Target, the DUF695 domain-containing protein from Niastella yeongjuensis: MAYLILTSNHSKTNNTKHYVGGQLLTDIRILAICKYEDAPGYYLFYCGADWNEFTDTYHDSIEDAIDQAEFEFANTHSDWIFTRK
Starting binder, a nanobody: QVQLVESGGGLVQAGGSLRLACIASGRTFLSYEFAWFRQAPGKEREFVAAIGASGRMKYYGESVKGRFTISRDNAKNTVYLQMNRLKPEDTAVYFCAARYPSYYDVDDPNGDYFWGQGTQVTVSS

Numbering runs straight along each chain. The site on the target combines a loop (N14 to G22), neighboring strands (Y43 to F45 and F54 to H59) and a helix face around Q68 and F71. It offers aromatic rings, exposed backbone and a few charges: K17 is positive, while E53 and D56 are negative. The starting binder meets it mainly with CDR2 and CDR3, with help from L30 in CDR1. Every structure and binding effect below is computed, not measured, and could be mistaken. Each step is compared with the best design so far.

Problem: What happens to binding in the R99→N, P109→E variant?

Solution: It likely goes down. In the best design so far, the side chain of binder R99 hydrogen-bonds to the backbone of target Y19, and binder P109 sits against target Y19 and G22. Both are in CDR3. The variant has no reliable predicted placement, so its new contacts are unknown. Trading nonpolar proline for charged glutamate may hurt, but the swaps aren't separated.

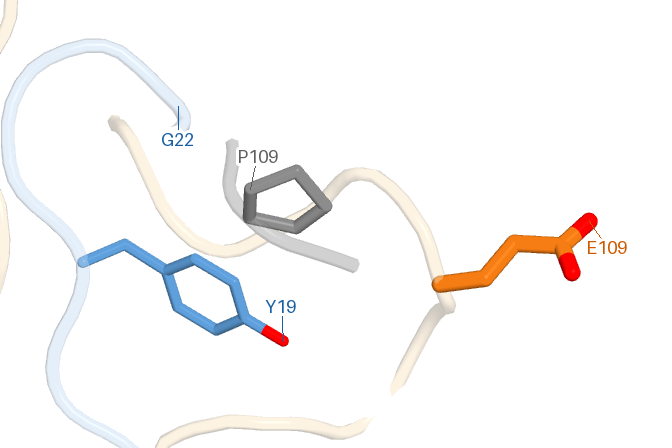
P109→E beside target Y19 and G22, with the variant laid onto the earlier design's pose; the old side chain is gray, the new one orange and the target's residues blue. Each close-up shows one of several predicted models, with close polar atoms joined by dashes; the text follows the consensus of the predictions, so the two can differ.

Problem: Does the pair D107→Y and P109→W make this binder a better binder?

Solution: No, a worse one, by prediction. Binder D107, in CDR3, forms a salt bridge with target K17, and P109 rests on target Y19 and G22. Tyrosine has no negative charge to offer K17, which may be part of the loss. The model can't place this variant with confidence, so the role of W109 stays open.

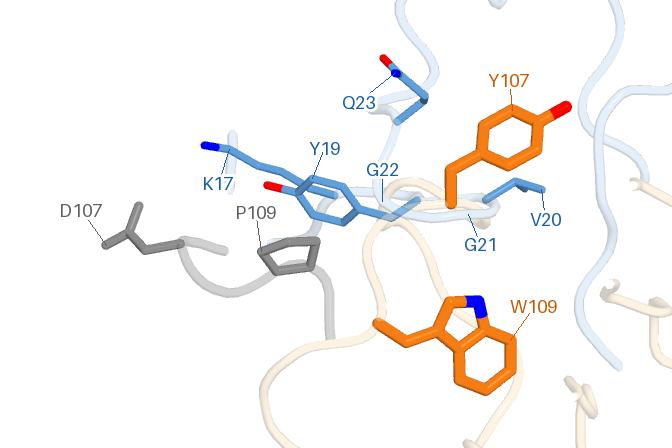
D107→Y and P109→W near target K17, Y19, V20, G21, G22 and Q23, with the variant laid onto the earlier design's pose.

Problem: I'd be much obliged if you could tell me whether A53→F with Y104→L improves the affinity of this binder for the target.

Solution: No, the predicted affinity drops. Binder A53, in CDR2, uses its backbone to hydrogen-bond with target D56, and Y104, in CDR3, lies against target F71. Phenylalanine is much bulkier than alanine, and leucine lacks tyrosine's ring; either could contribute. No dependable pose shows which one matters.

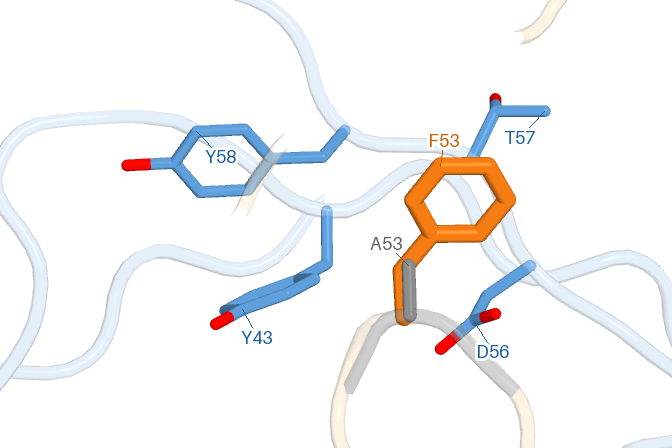
A53→F near target Y43, D56, T57 and Y58.

Problem: What happens to binding in the R99→M, P101→I variant?

Solution: It likely goes down. Binder R99 gives a side-chain hydrogen bond to the backbone of target Y19, while P101, also in CDR3, touches target T57. Methionine can't replace arginine's polar, charged group, a plausible cost. Isoleucine at 101 stays nonpolar, but the variant's placement is too uncertain to compare contacts.

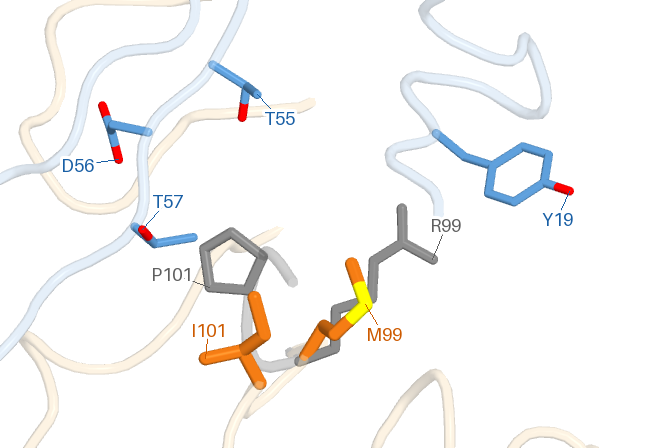
R99→M and P101→I near target Y19, T55, D56 and T57, with the variant laid onto the earlier design's pose.

Problem: Does the pair L30→P and G52→K make this binder a better binder?

Solution: No, a worse one, as modelled. Binder L30, in CDR1, packs against target Y58; binder G52, in CDR2, only grazes target D56. A lysine near that acid sounds favorable on charge, so the known contacts don't explain the drop. Proline's stiffer backbone may be a factor, but the pose is unsettled.

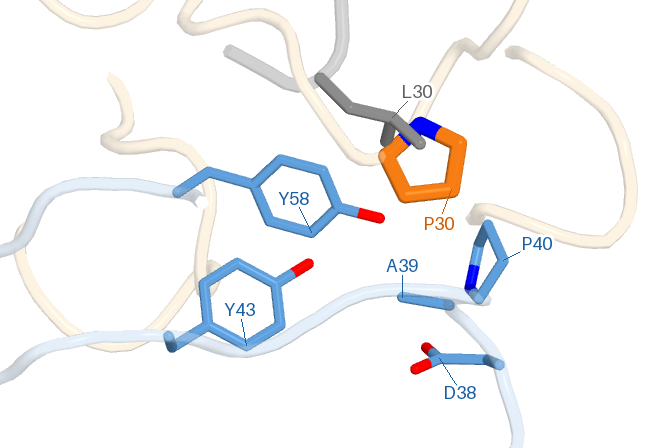
L30→P near target D38, A39, P40, Y43 and Y58.

Problem: I'd be much obliged if you could tell me whether Y59→I with V106→Q improves the affinity of this binder for the target.

Solution: No, affinity is predicted to drop. Binder Y59, in CDR2, packs against target V20 and F54 and hydrogen-bonds through its side chain to F54's backbone. Binder V106, in CDR3, packs on target K17 and makes a backbone hydrogen bond to Y19. Isoleucine can't make Y59's side-chain bond, a likely cost, though the variant's pose isn't trustworthy and Q106 may also matter.

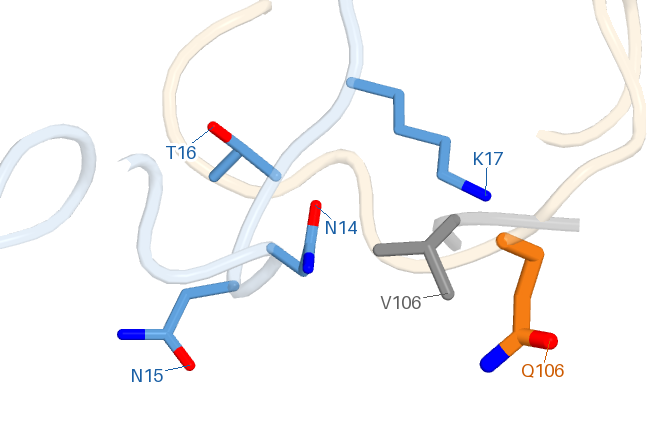
V106→Q near target N14, N15, T16 and K17.

Problem: What happens to binding in the R99→K, P109→A variant?

Solution: It likely goes down. Lysine keeps the positive charge of binder R99, whose side chain hydrogen-bonds to target Y19's backbone. Alanine is smaller than P109, which covers target Y19 and G22, so lost contact there is one possible reason. Without a firm predicted pose, the two can't be told apart.

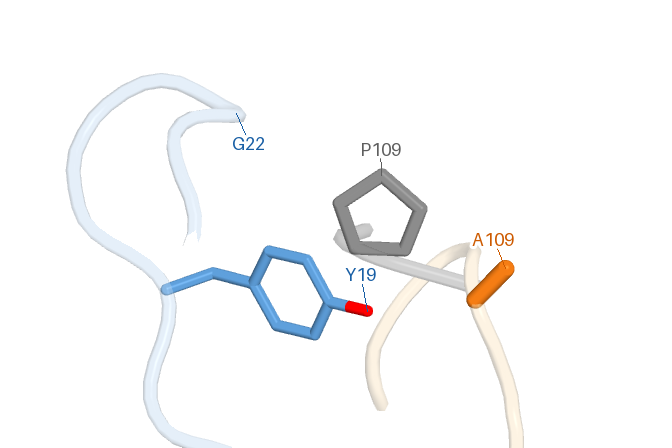
P109→A beside target Y19 and G22, with the variant laid onto the earlier design's pose.

Problem: Does the pair Y59→T and Y104→W make this binder a better binder?

Solution: No, a worse one, by prediction. Binder Y59 gives packing on target V20 and F54 plus a hydrogen bond to F54's backbone; Y104 packs on target F71. Threonine is polar but has no ring, so lost packing at 59 is a reasonable suspect. Tryptophan stays aromatic at 104, yet no confident placement shows how it sits.

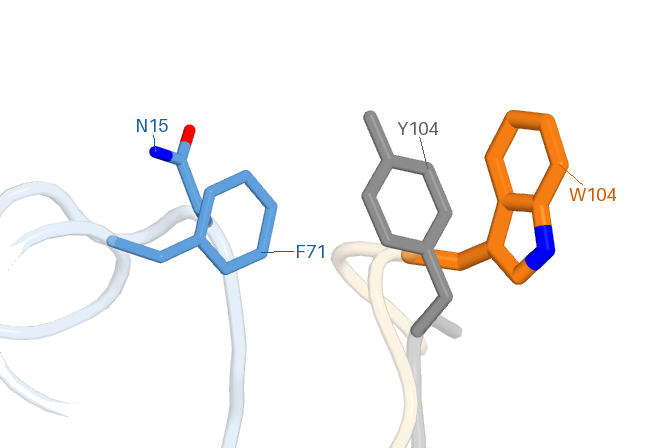
Y104→W near target N15 and F71.

Problem: I'd be much obliged if you could tell me whether S31→H improves the affinity of this binder for the target.

Solution: Yes, the predicted affinity improves, and H31 is carried forward. Binder S31, in CDR1, has only a slight contact with target Y58. Histidine packs against Y58 and hydrogen-bonds to target D60. A larger, polar aromatic side chain plausibly suits this pairing of a ring and an acid. The gain comes even though binder Y59 no longer packs on target F54.

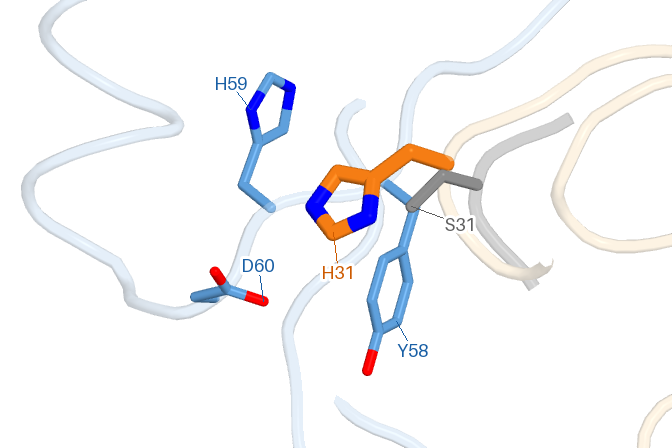
S31→H near target Y58, H59 and D60.

Problem: What happens to binding in the L30→F, S54→Y variant?

Solution: It likely stays put, so neither swap is kept. F30 still packs on target Y58 and adds A39 and P40. Y54, in CDR2, keeps its packing on target Y43 and F45 and its backbone hydrogen bond to D56, and reaches Y36, but the serine side chain's own bond to D56 is gone. The added packing may simply offset that lost bond.

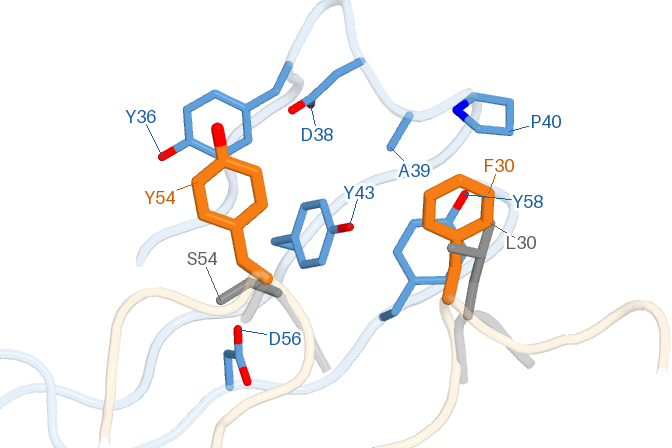
L30→F and S54→Y near target Y36, D38, A39, P40, Y43, D56 and Y58.

Problem: Does the pair S102→G and Y103→R make this binder a better binder?

Solution: Yes, it does, by prediction, and both swaps join the best design so far. Binder S102, in CDR3, merely brushes several target residues; G102 makes a backbone hydrogen bond to target Q68. Position 103 only skims target T16 before and after. Binder D107 also regains its salt bridge with target K17, while V106 loses its packing on T16 and K17. Glycine's small size may help the loop settle, but R103's share is unknown.

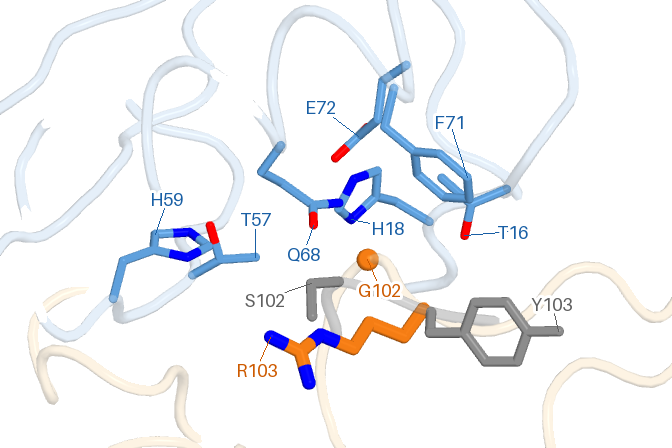
S102→G and Y103→R near target T16, H18, T57, H59, Q68, F71 and E72.

Problem: I'd be much obliged if you could tell me whether G102→S improves the affinity of this binder for the target.

Solution: No, affinity is expected to drop. This restores serine at 102 while R103 stays. S102 keeps the backbone hydrogen bond to target Q68 and even packs on T57 and Q68, so the listed contacts don't explain the loss. It does suggest that glycine itself matters to the previous gain.

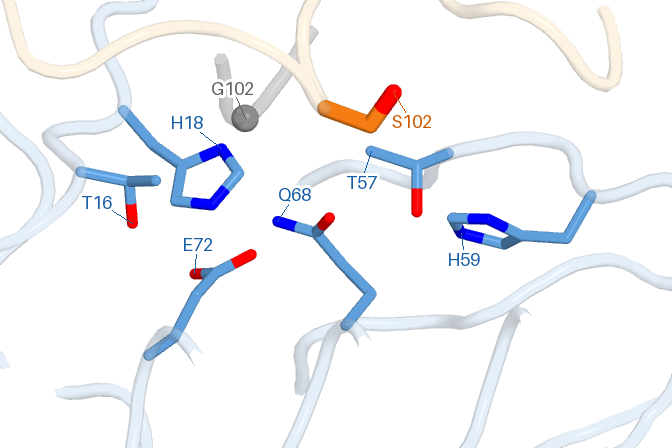
G102→S near target T16, H18, T57, H59, Q68 and E72.

Problem: What happens to binding in the S54→A, G102→S variant?

Solution: It likely goes down, and by a lot. A54 keeps the packing on target Y43 and F45 and the backbone hydrogen bond to D56, but alanine has no polar group for the side-chain bond to D56. S102 packs on target T57 and Q68 yet loses the backbone bond to Q68. Two lost hydrogen bonds could account for the large fall.

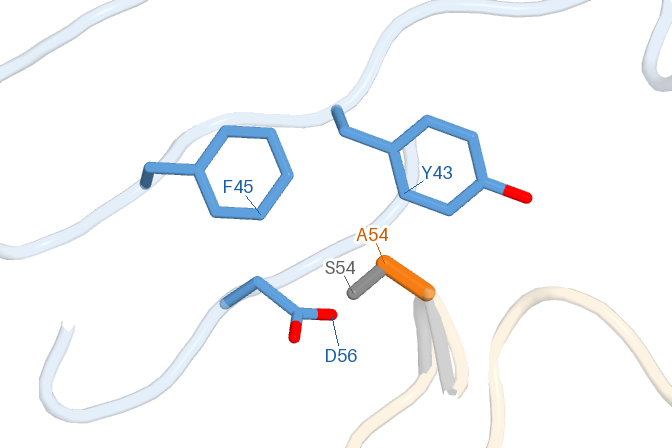
S54→A near target Y43, F45 and D56.

Problem: Does Y59→F make this binder a better binder?

Solution: No, a worse one, as predicted. This swap removes only a hydroxyl. F59 still packs on target V20, but the hydrogen bond to F54's backbone disappears. Binder R56 gains packing on target Y36, which doesn't make up for it. The likeliest reason is the missing polar group, since the ring remains.

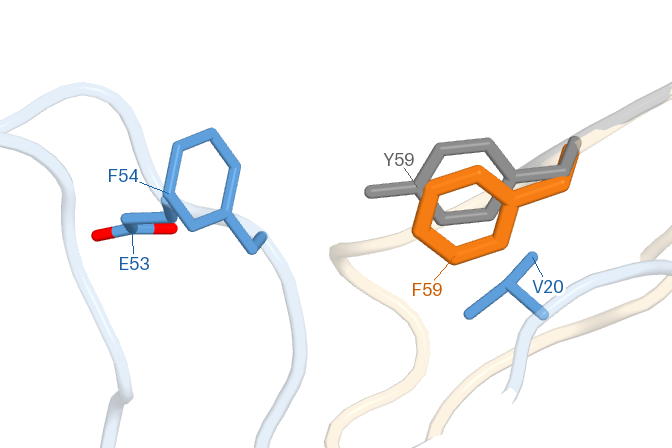
Y59→F near target V20, E53 and F54.

Problem: I'd be much obliged if you could tell me whether S54→A, on its own, improves the affinity of this binder for the target.

Solution: No, the predicted affinity is steady, and S54 stays. As before, alanine keeps the packing on target Y43 and F45 and the backbone hydrogen bond to D56, losing only the side-chain bond. That bond seems to add little by itself while G102 is in place.

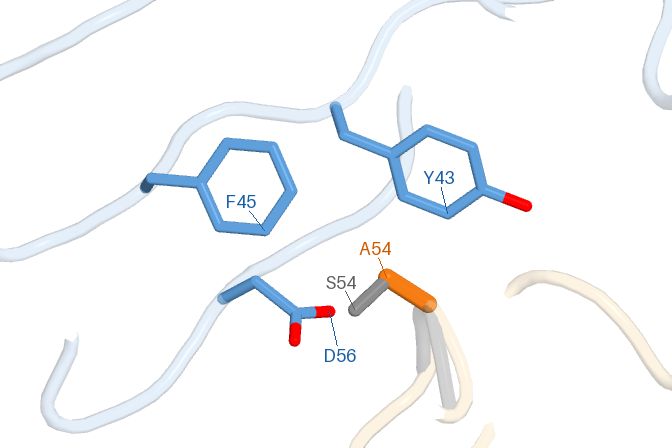
S54→A, made alone, near target Y43, F45 and D56.

Problem: What happens to binding in the R99→I, D105→T variant?

Solution: It likely goes down. I99 has no lasting contact with the target, so the hydrogen bond from R99 to Y19's backbone is lost. T105, in CDR3, packs on target N15, where D105 made only slight contact. Binder R56 also trades its salt bridge with target E53 for packing on Y36. Losing polar and charged partners is a plausible cause, not assignable to one swap.

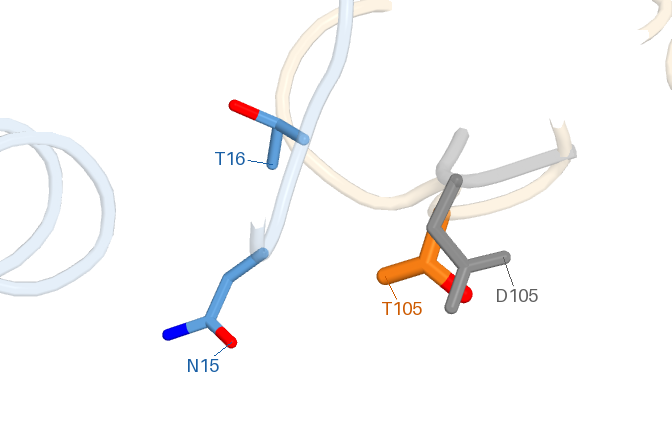
D105→T near target N15 and T16.

Problem: Does the pair R56→L and M57→N make this binder a better binder?

Solution: No, a worse one, by prediction. Both positions are in CDR2. L56 still packs on target F45 but can't form the salt bridge with E53. N57 keeps packing on target E53, F54 and T55 and adds a side-chain hydrogen bond to E53's backbone. The lost charge pairing probably outweighs that new bond.

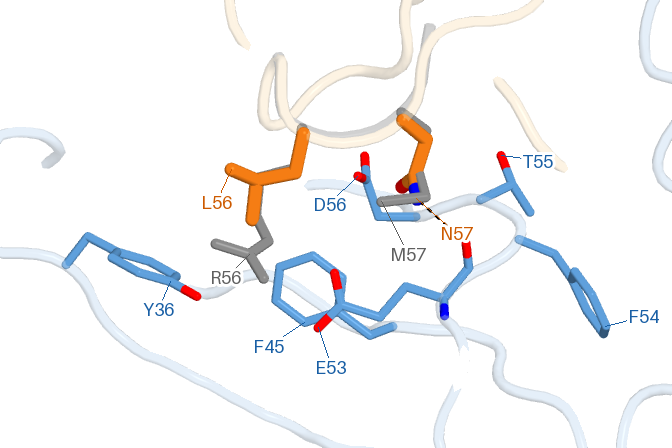
R56→L and M57→N near target Y36, F45, E53, F54, T55 and D56.

Problem: I'd be much obliged if you could tell me whether S54→M with R56→V improves the affinity of this binder for the target.

Solution: No, affinity is predicted to drop sharply. M54 packs on target Y36, Y43 and F45 and keeps the backbone bond to D56, but the side-chain bond goes. V56 hardly meets target E53, losing both the salt bridge and the packing on F45. Uncharged valine is a poor partner for an acid, which may explain much of the fall.

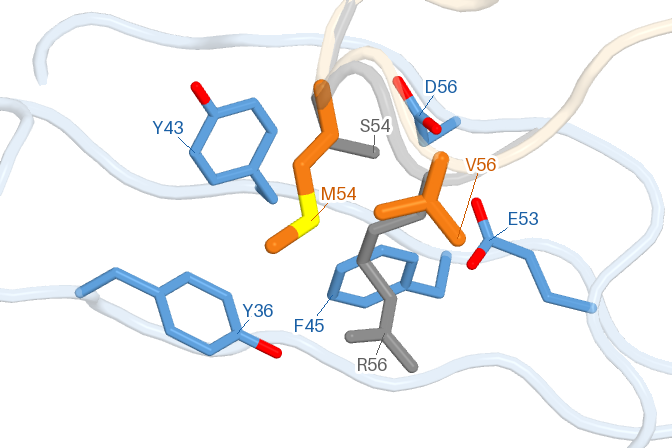
S54→M and R56→V near target Y36, Y43, F45, E53 and D56.

Problem: What happens to binding in the A53→T, D107→E variant?

Solution: It likely goes up, and both swaps are carried forward. T53 keeps the backbone hydrogen bond to target D56, adds one from its side chain, and packs on T57 and Y58. E107 gives up the salt bridge with target K17 and makes a backbone hydrogen bond to Y19. Threonine's added polar group plausibly helps, though E107's share isn't isolated.

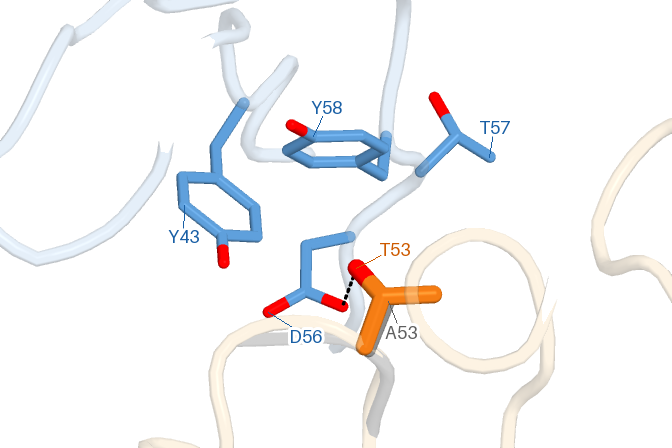
A53→T near target Y43, D56, T57 and Y58.

That last variant is the overall best, predicted to bind far better than the start. It carries H31, T53, G102, R103 and E107: QVQLVESGGGLVQAGGSLRLACIASGRTFLHYEFAWFRQAPGKEREFVAAIGTSGRMKYYGESVKGRFTISRDNAKNTVYLQMNRLKPEDTAVYFCAARYPGRYDVEDPNGDYFWGQGTQVTVSS

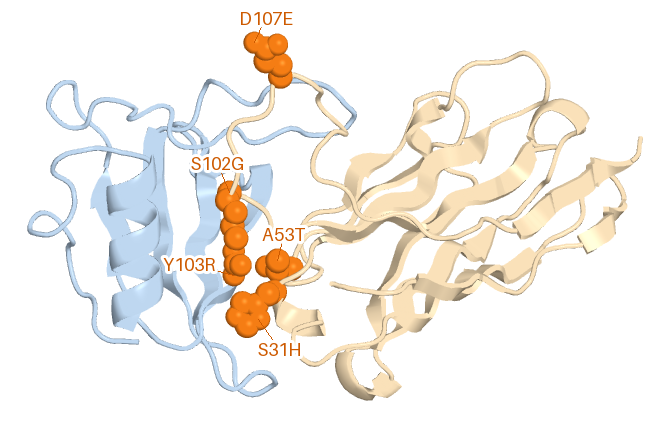
The whole final complex, target pale blue and binder pale orange, with the side chains that differ from the start as orange spheres.

What does this target want from a binder? The predictions favor a polar aromatic at 31, where histidine meets target Y58 and D60, and tyrosine at 59, whose ring and hydroxyl both seem useful. They favor glycine at 102, at least alongside R103: restoring serine costs affinity even with contacts kept.

In CDR2, position 53 seems to suit a small polar residue such as threonine beside target D56, though it was tested together with E107. Arginine at 56 answers the negative charge of target E53; both variants that replace it lose ground, each with a second swap. Position 54 is more forgiving: alanine alone changes little, but combined with S102 it comes with a large predicted loss.

In CDR3, R99 looks worth keeping for its bond to target Y19's backbone, and P109 for its nonpolar contact with Y19 and G22. Every replacement tried at either position lowers predicted binding, though always with a partner. Target K17 welcomes a nearby acid, and in the final model binder D105 fills that role while E107's backbone bonds to Y19.

What to avoid, then, is removing charge opposite E53, stripping the hydroxyl from Y59, or counting on extra packing to repay lost polar contacts. More contact isn't always better binding, even in the model.